Mutating an antibody against a Rhizobium transcriptional regulator

The target is a Rhizobium transcriptional regulator with an XRE-family HTH domain: MSISLSNLDKSNAQPIPPVNAAAVLRTARETIGYSVDDLAVTCGLLVAEIEEVESGEDTDSAKIKRIAAALQLPLTSLGLE

The starting antibody Fv, with its heavy (H:) and light (L:) chains each numbered sequentially, is: VH: QVQLQESGPGLVKPSETLSLTCTVSGFSLTNYYIHWVRQAPGKGLEWLGVINLKGSTSYNTPFTSRLTISVDTSKNQFSLKLSSVTAADTAVYYCARSNSDDDWHWGQGTLVTVSS VL: EIVLTQSPDFQSVTPKEKVTITCRASQSVLSFLHWYQQKPDQSPKLLIKHTSELMSGIPSRFSGSGSGTDFTLTINSLEAEDAATYYCQQDLAFPFTFGQGTKLEIK

In silico complex, binder last:
Amino acid sequence: MSISLSNLDKSNAQPIPPVNAAAVLRTARETIGYSVDDLAVTCGLLVAEIEEVESGEDTDSAKIKRIAAALQLPLTSLGLE
Amino acid sequence: QVQLQESGPGLVKPSETLSLTCTVSGFSLTNYYIHWVRQAPGKGLEWLGVINLKGSTSYNTPFTSRLTISVDTSKNQFSLKLSSVTAADTAVYYCARSNSDDDWHWGQGTLVTVSS
Amino acid sequence: EIVLTQSPDFQSVTPKEKVTITCRASQSVLSFLHWYQQKPDQSPKLLIKHTSELMSGIPSRFSGSGSGTDFTLTINSLEAEDAATYYCQQDLAFPFTFGQGTKLEIK
């Protein structure tokens, strides 16, 4: 039996409903009026990569975290923490 | 073992095109980016641009009209072409890889001198 | 473009002393600030990524701290082999940028 000592990683404290991170990120970007090109520059990702994350084709958590930071979204709203 | 090796002519005449190749080995190109960075003698580092294995690019603004970065995945090769060079383009040119977790690794660099 | 300004540009240091190099960003880079060491005729060597994450094989006398716009590289007990030029780098936003460098020499 493994015991986790990190309570900062609350992912196992309560089940979180599945989060559509792609939809949340796209909605946030559109709400603030950013184009995909604007977001790409701001978070240091390629335009094609932003499109792949927003479509759900790319689920790389490091790319999602960069986009969330640029959009000022807390990672908890994306189900990453 | 991760390896990046820059190659190309060390001397280029003014107004011509500087052309370099970066040959990579020891890692899968999936999930990695290749960057080109240069350093004029005695000066700091200047980021030129980046490419992924699908050929998508981003260039530093002053170079957008002169710079082309491309990839040939069948040869594990990345190319840099810089047109209309002047003495100001004399530098050591590096290729480097990174990924979204910022795992940076640099080649040894190759000096390119722009001179008549 | 995010400008990184290092301080000092140059420092002559006695072995075994503590060295502090600062990097200030013109706007927040969050934690996406990395430190490199470059010796003459060599490529840059990544020492620390993400502000404070020491890379494998780098001596523990190196450490990094800071956040947002103000960052520090510390060498706790300088050794002769640490004579080099040090650069900070941000890769939060395009274009990626470097500080102007800090050259350390041994007295």

None of these antibodies has been made or assayed, so all structures and outcomes are computed predictions.

Q: How does H:V50D affect binding to the target?

A: Very unfavourably: predicted binding suffers greatly. H:Val50, in CDR-H2, only grazes the target's Leu46, and the mutant cannot be placed reliably on the target. A likely reason is the cost of shielding a charge from water beside a hydrophobic side chain.

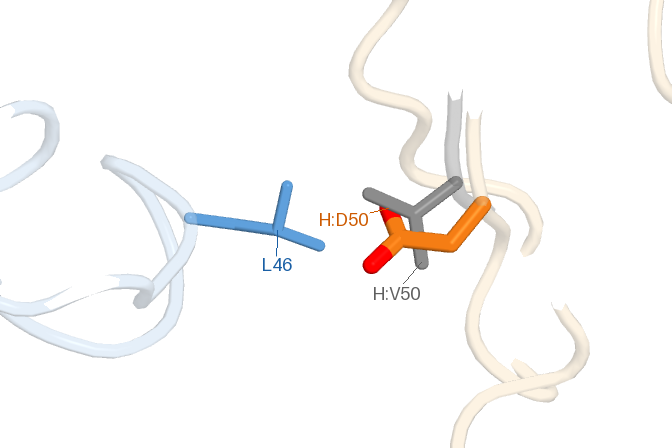
H:V50D is shown near target Leu46, with the old side chain gray, the new one orange and the target's residue blue. Dashes in these pictures mark polar contacts in a single prediction; only those that persist from model to model count as bonds in the text.

Q: What happens to affinity when H:S56R is introduced?

A: Predicted affinity falls sharply. The small H:Ser56, also in CDR-H2, rests against target Leu46. Arginine may be too long and too charged for that spot, though no dependable structure emerges to confirm it.

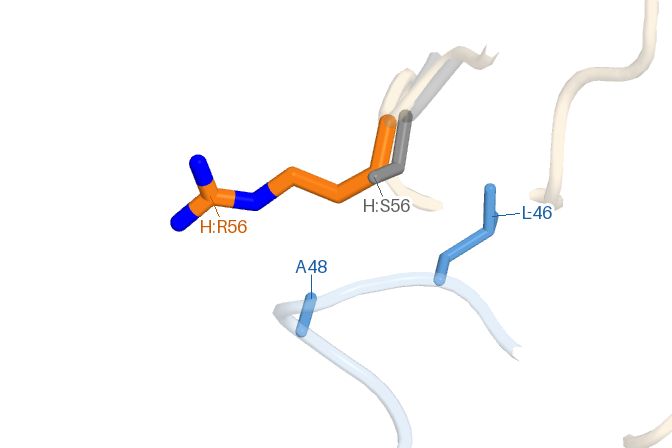
H:S56R is shown with target Leu46 and Ala48.

Q: Is H:S58E enhancing, neutral or detrimental?

A: Strongly detrimental, by prediction. H:Ser58 in CDR-H2 makes only glancing contact with target Leu46, and glutamate leaves the binding mode uncertain. Together, these mutants suggest that the area around that leucine tolerates new charges poorly.

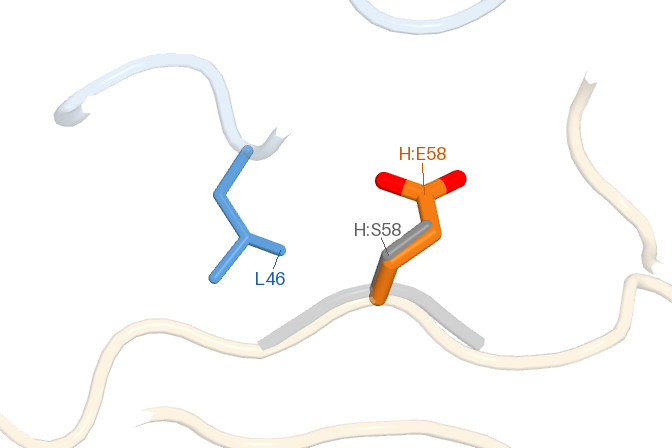
H:S58E is shown with target Leu46.

Q: What is the effect of L:D91Q on binding?

A: Unfavourable: modelled binding is far weaker. L:Asp91, in CDR-L3, forms a salt bridge and a backbone hydrogen bond with target Arg66. Glutamine removes the charge but also lengthens the side chain, and may simply fit poorly. Without a trustworthy complex, the loss cannot be pinned on the salt bridge.

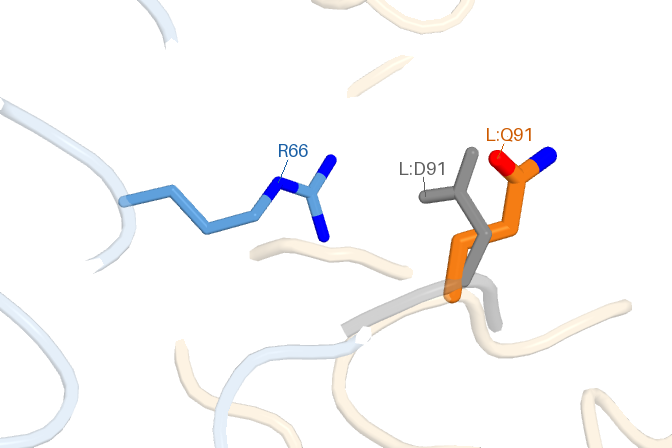
L:D91Q is shown with target Arg66.

Q: How does affinity respond to L:A93D?

A: It is predicted to drop steeply. L:Ala93 in CDR-L3 lies against target Thr42, while the mutant has no clear docking position. Aspartate is larger and favours water, so it probably makes a poor substitute for a methyl group here.

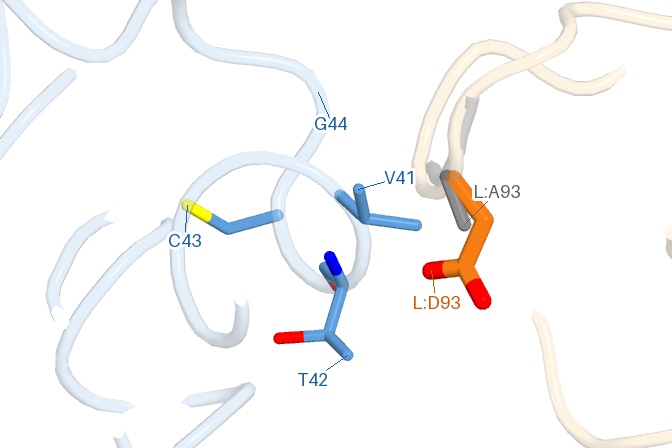
L:A93D is shown with target Val41, Thr42, Cys43 and Gly44.

Q: How should L:F94Y be classified?

A: As detrimental to predicted affinity. L:Phe94 in CDR-L3 makes a backbone-to-backbone hydrogen bond with target Val41 and packs against Val41, Gly44 and Leu45. Tyrosine's added hydroxyl may be unwelcome on this largely nonpolar patch, but the mutant's contacts remain unresolved.

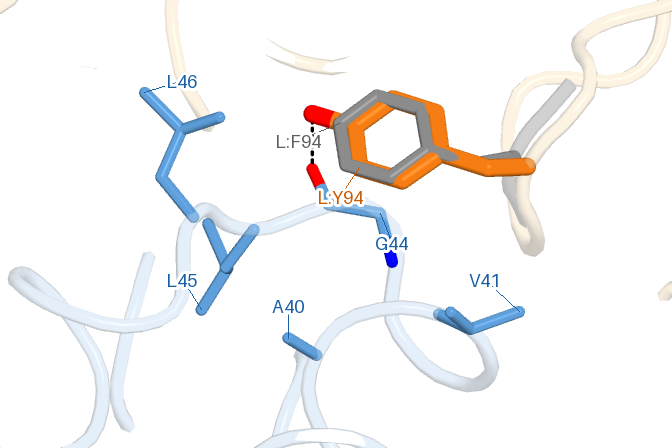
L:F94Y is shown with target Ala40, Val41, Gly44, Leu45 and Leu46.

Q: How do H:K54V and H:S58I together affect binding?

A: Computed binding suffers badly. In CDR-H2, H:Lys54 has a salt bridge to target Glu52 that valine cannot make, and isoleucine adds bulk where H:Ser58 brushes target Leu46. The mutant yields no convincing complex, and either mutation or both could be responsible.

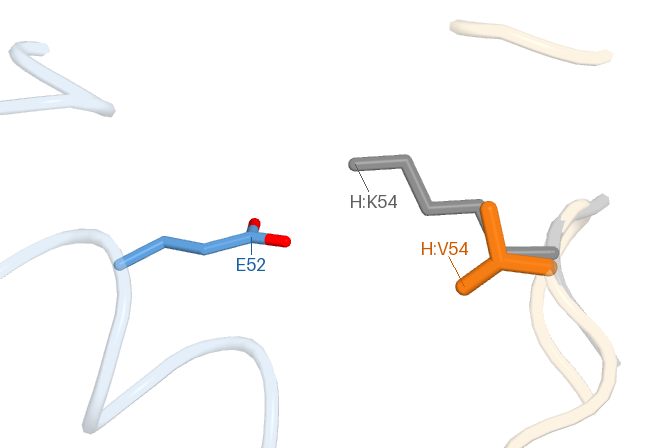
H:K54V is shown near target Glu52, with the mutant laid onto the parent's pose.

Q: What happens to affinity with L:F32Y?

A: Predicted affinity rises substantially, and this mutant becomes the parent sequence. Both the old and new rings, in CDR-L1, pack against target Arg66, so the contacts do not explain the gain. Tyrosine may suit the charged surroundings by keeping an aromatic face while adding a polar edge.

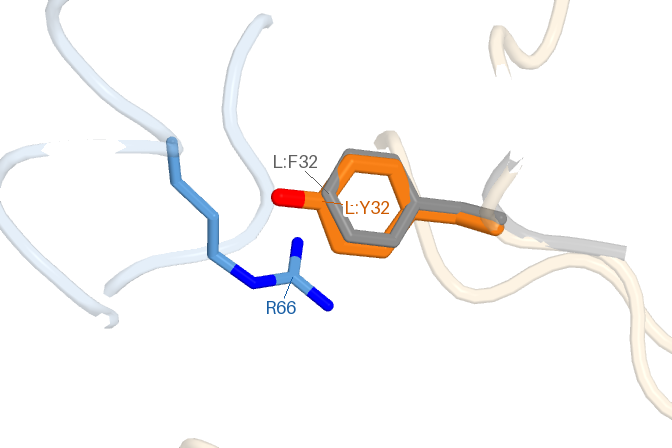
L:F32Y is shown with target Arg66.

Q: Is the pair L:M55Q and L:L92M enhancing, neutral or detrimental?

A: Enhancing, as modelled, and both mutations join the parent sequence. Neither methionine nor glutamine at L:55, in CDR-L2, keeps a lasting contact with the target. In CDR-L3, L:Met92 retains leucine's backbone hydrogen bonds to target Gly44 and Arg66. This mutant alone cannot show which mutation helps.

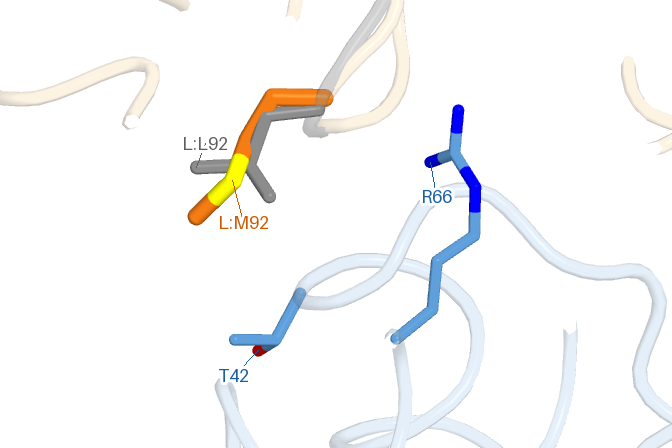
L:L92M is shown with target Thr42 and Arg66.

Q: What effect does H:S100K have on binding?

A: A very unfavourable one is predicted. H:Ser100, in CDR-H3, hydrogen-bonds to target Asp60. Lysine could in principle pair with that acid, yet no reliable bound arrangement appears. It may be too long for the site, or be repelled by the target's nearby Lys63.

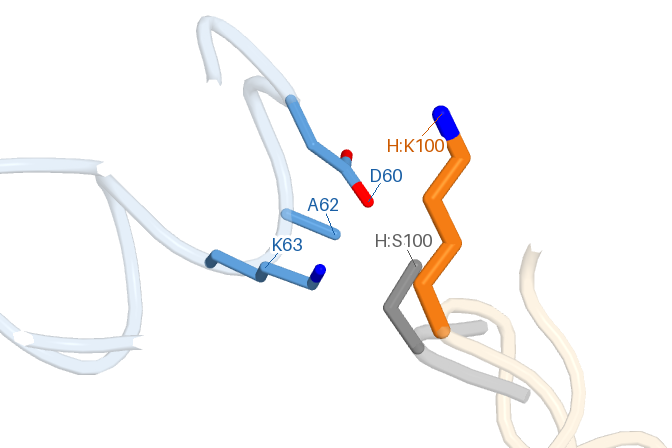
H:S100K is shown with target Asp60, Ala62 and Lys63, with the mutant laid onto the parent's pose.

Q: How does affinity change when L:F94H is introduced?

A: Computed affinity falls. In the current parent sequence, L:Phe94 covers target Val41, Gly44, Leu45 and Leu46. Histidine keeps the backbone bond to Val41 but packs only against Gly44 and Leu45, suggesting that a smaller, more polar ring covers the patch less well.

Elsewhere, the hydrogen bonds from H:Ser100 to target Asp60 and from L:Met92 to target Arg66 disappear. New packing of H:Ser100 against target Ala62 and L:Leu30 against target Ala69 apparently fails to compensate.

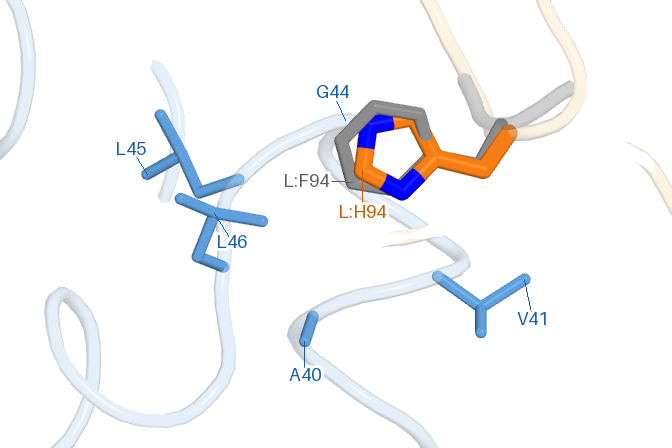
L:F94H is shown with target Ala40, Val41, Gly44, Leu45 and Leu46.

Q: Does L:M92L count as enhancing, neutral or detrimental?

A: Detrimental to expected affinity. This restores leucine while keeping L:Gln55, so it shows that methionine itself contributes. The backbone bonds to target Gly44 and Arg66 persist and offer no explanation, though methionine's flexible, unbranched chain may settle in more easily.

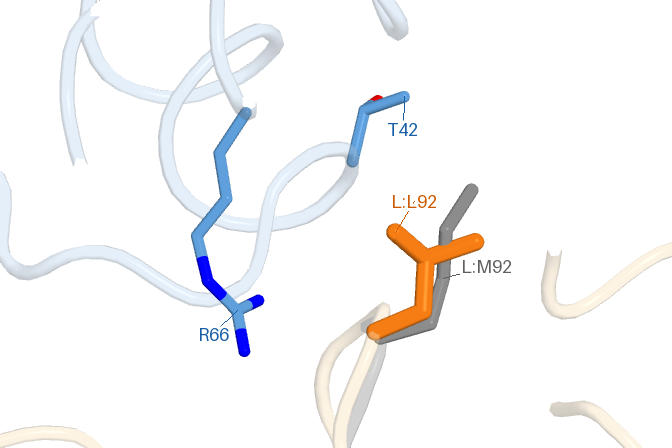
L:M92L is shown with target Thr42 and Arg66.

Q: How does H:S100T affect binding?

A: Favourably: predicted binding improves, and the mutation enters the parent sequence. Threonine preserves serine's hydrogen bond to target Asp60 and adds packing against target Lys63. Its extra methyl group plausibly meets the hydrocarbon stretch of that lysine.

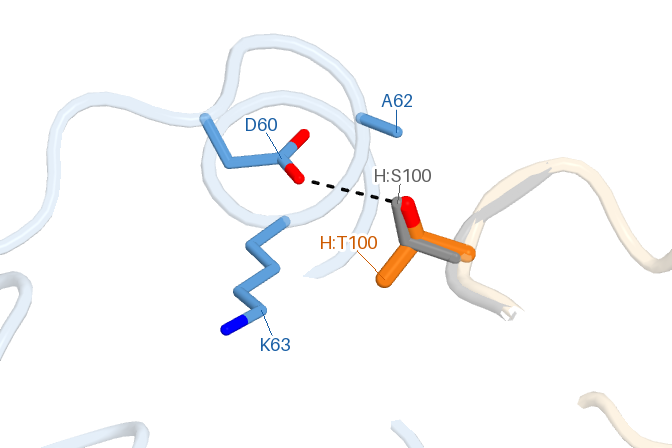
H:S100T is shown with target Asp60, Ala62 and Lys63.

Q: What happens to affinity with L:D91A?

A: Modelled affinity holds about steady, and the parent sequence keeps aspartate. Alanine retains the backbone hydrogen bond to target Arg66 but gives up the salt bridge, while L:Phe96 loses its packing against target Gly44. The charge therefore looks dispensable, and glutamine's earlier setback more likely reflects its length or shape.

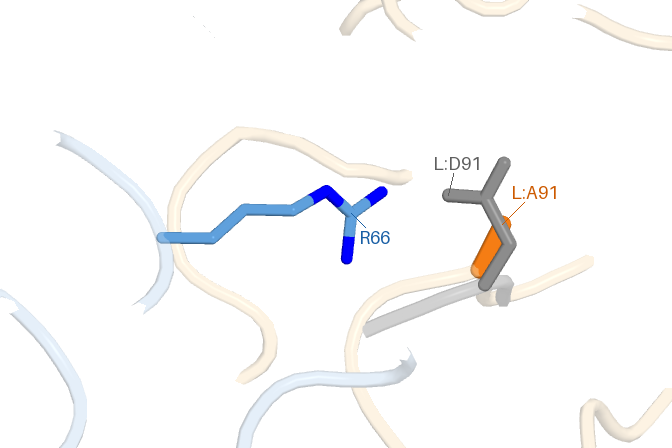
L:D91A is shown with target Arg66.

Q: How should L:M92N combined with L:F94V be classified?

A: As highly detrimental to predicted affinity. L:Asn92 keeps the backbone bond to target Gly44 but loses the one to Arg66. L:Val94 still bonds to the backbone of target Val41 but packs only against Gly44, giving up Val41, Leu45 and Leu46. Reduced hydrophobic coverage would echo the histidine mutant, although the two mutations' effects cannot be separated.

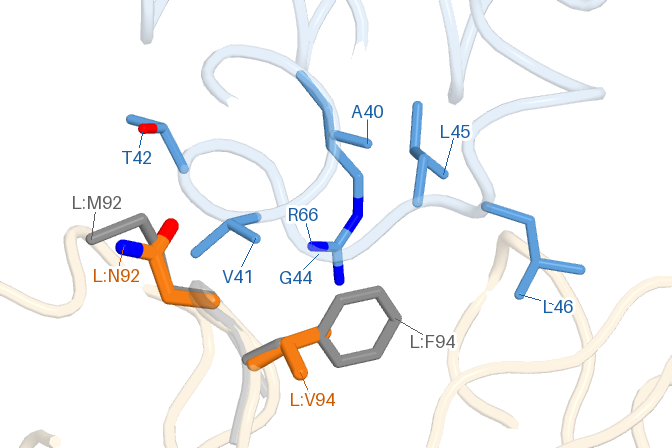
L:M92N and L:F94V are shown with target residues including Val41, Gly44, Leu45, Leu46 and Arg66.

The best design carries L:F32Y, L:M55Q, L:L92M and H:S100T. It has a confidently modelled interface and is predicted to bind far better than the starting antibody: VH: QVQLQESGPGLVKPSETLSLTCTVSGFSLTNYYIHWVRQAPGKGLEWLGVINLKGSTSYNTPFTSRLTISVDTSKNQFSLKLSSVTAADTAVYYCARSNTDDDWHWGQGTLVTVSS VL: EIVLTQSPDFQSVTPKEKVTITCRASQSVLSYLHWYQQKPDQSPKLLIKHTSELQSGIPSRFSGSGSGTDFTLTINSLEAEDAATYYCQQDMAFPFTFGQGTKLEIK

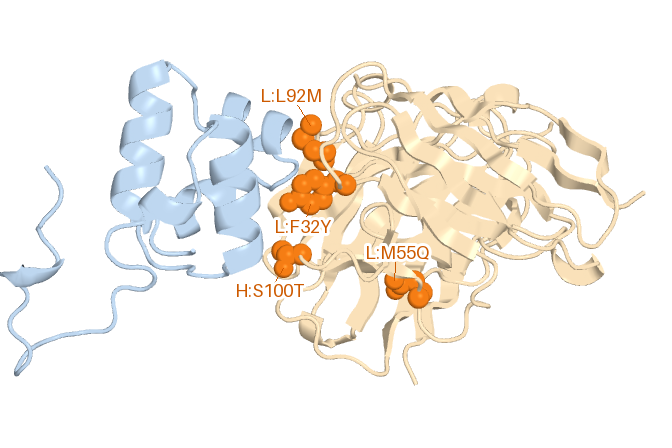
The final complex is shown with the target pale blue, the binder pale orange and the side chains that differ from the start as orange spheres.

The predictions favour a binder that covers the target's largely nonpolar stretch from Val41 to Leu46. Phenylalanine at L:94 does this best among the residues tried, supported by L:Phe96 and by backbone hydrogen bonds from CDR-L3. Methionine is preferred over leucine at L:92. On the heavy chain, H:Tyr33, H:Asn52 and H:Ser56 pack around target Leu46.

At the target's charged residues, the predictions favour tyrosine at L:32 against Arg66 and the compact, hydroxyl-bearing threonine at H:100 by Asp60 and Lys63. The design also keeps a hydrogen bond from H:Tyr33 to target Glu49 and salt bridges from H:Lys54 to target Glu52 and from H:Asp102 to target Arg66, though none is tested alone. Either aspartate or alanine serves at L:91.

The predictions disfavour new charges near target Leu46 or Thr42, glutamine at L:91, lysine at H:100, and smaller or more polar replacements for L:Phe94.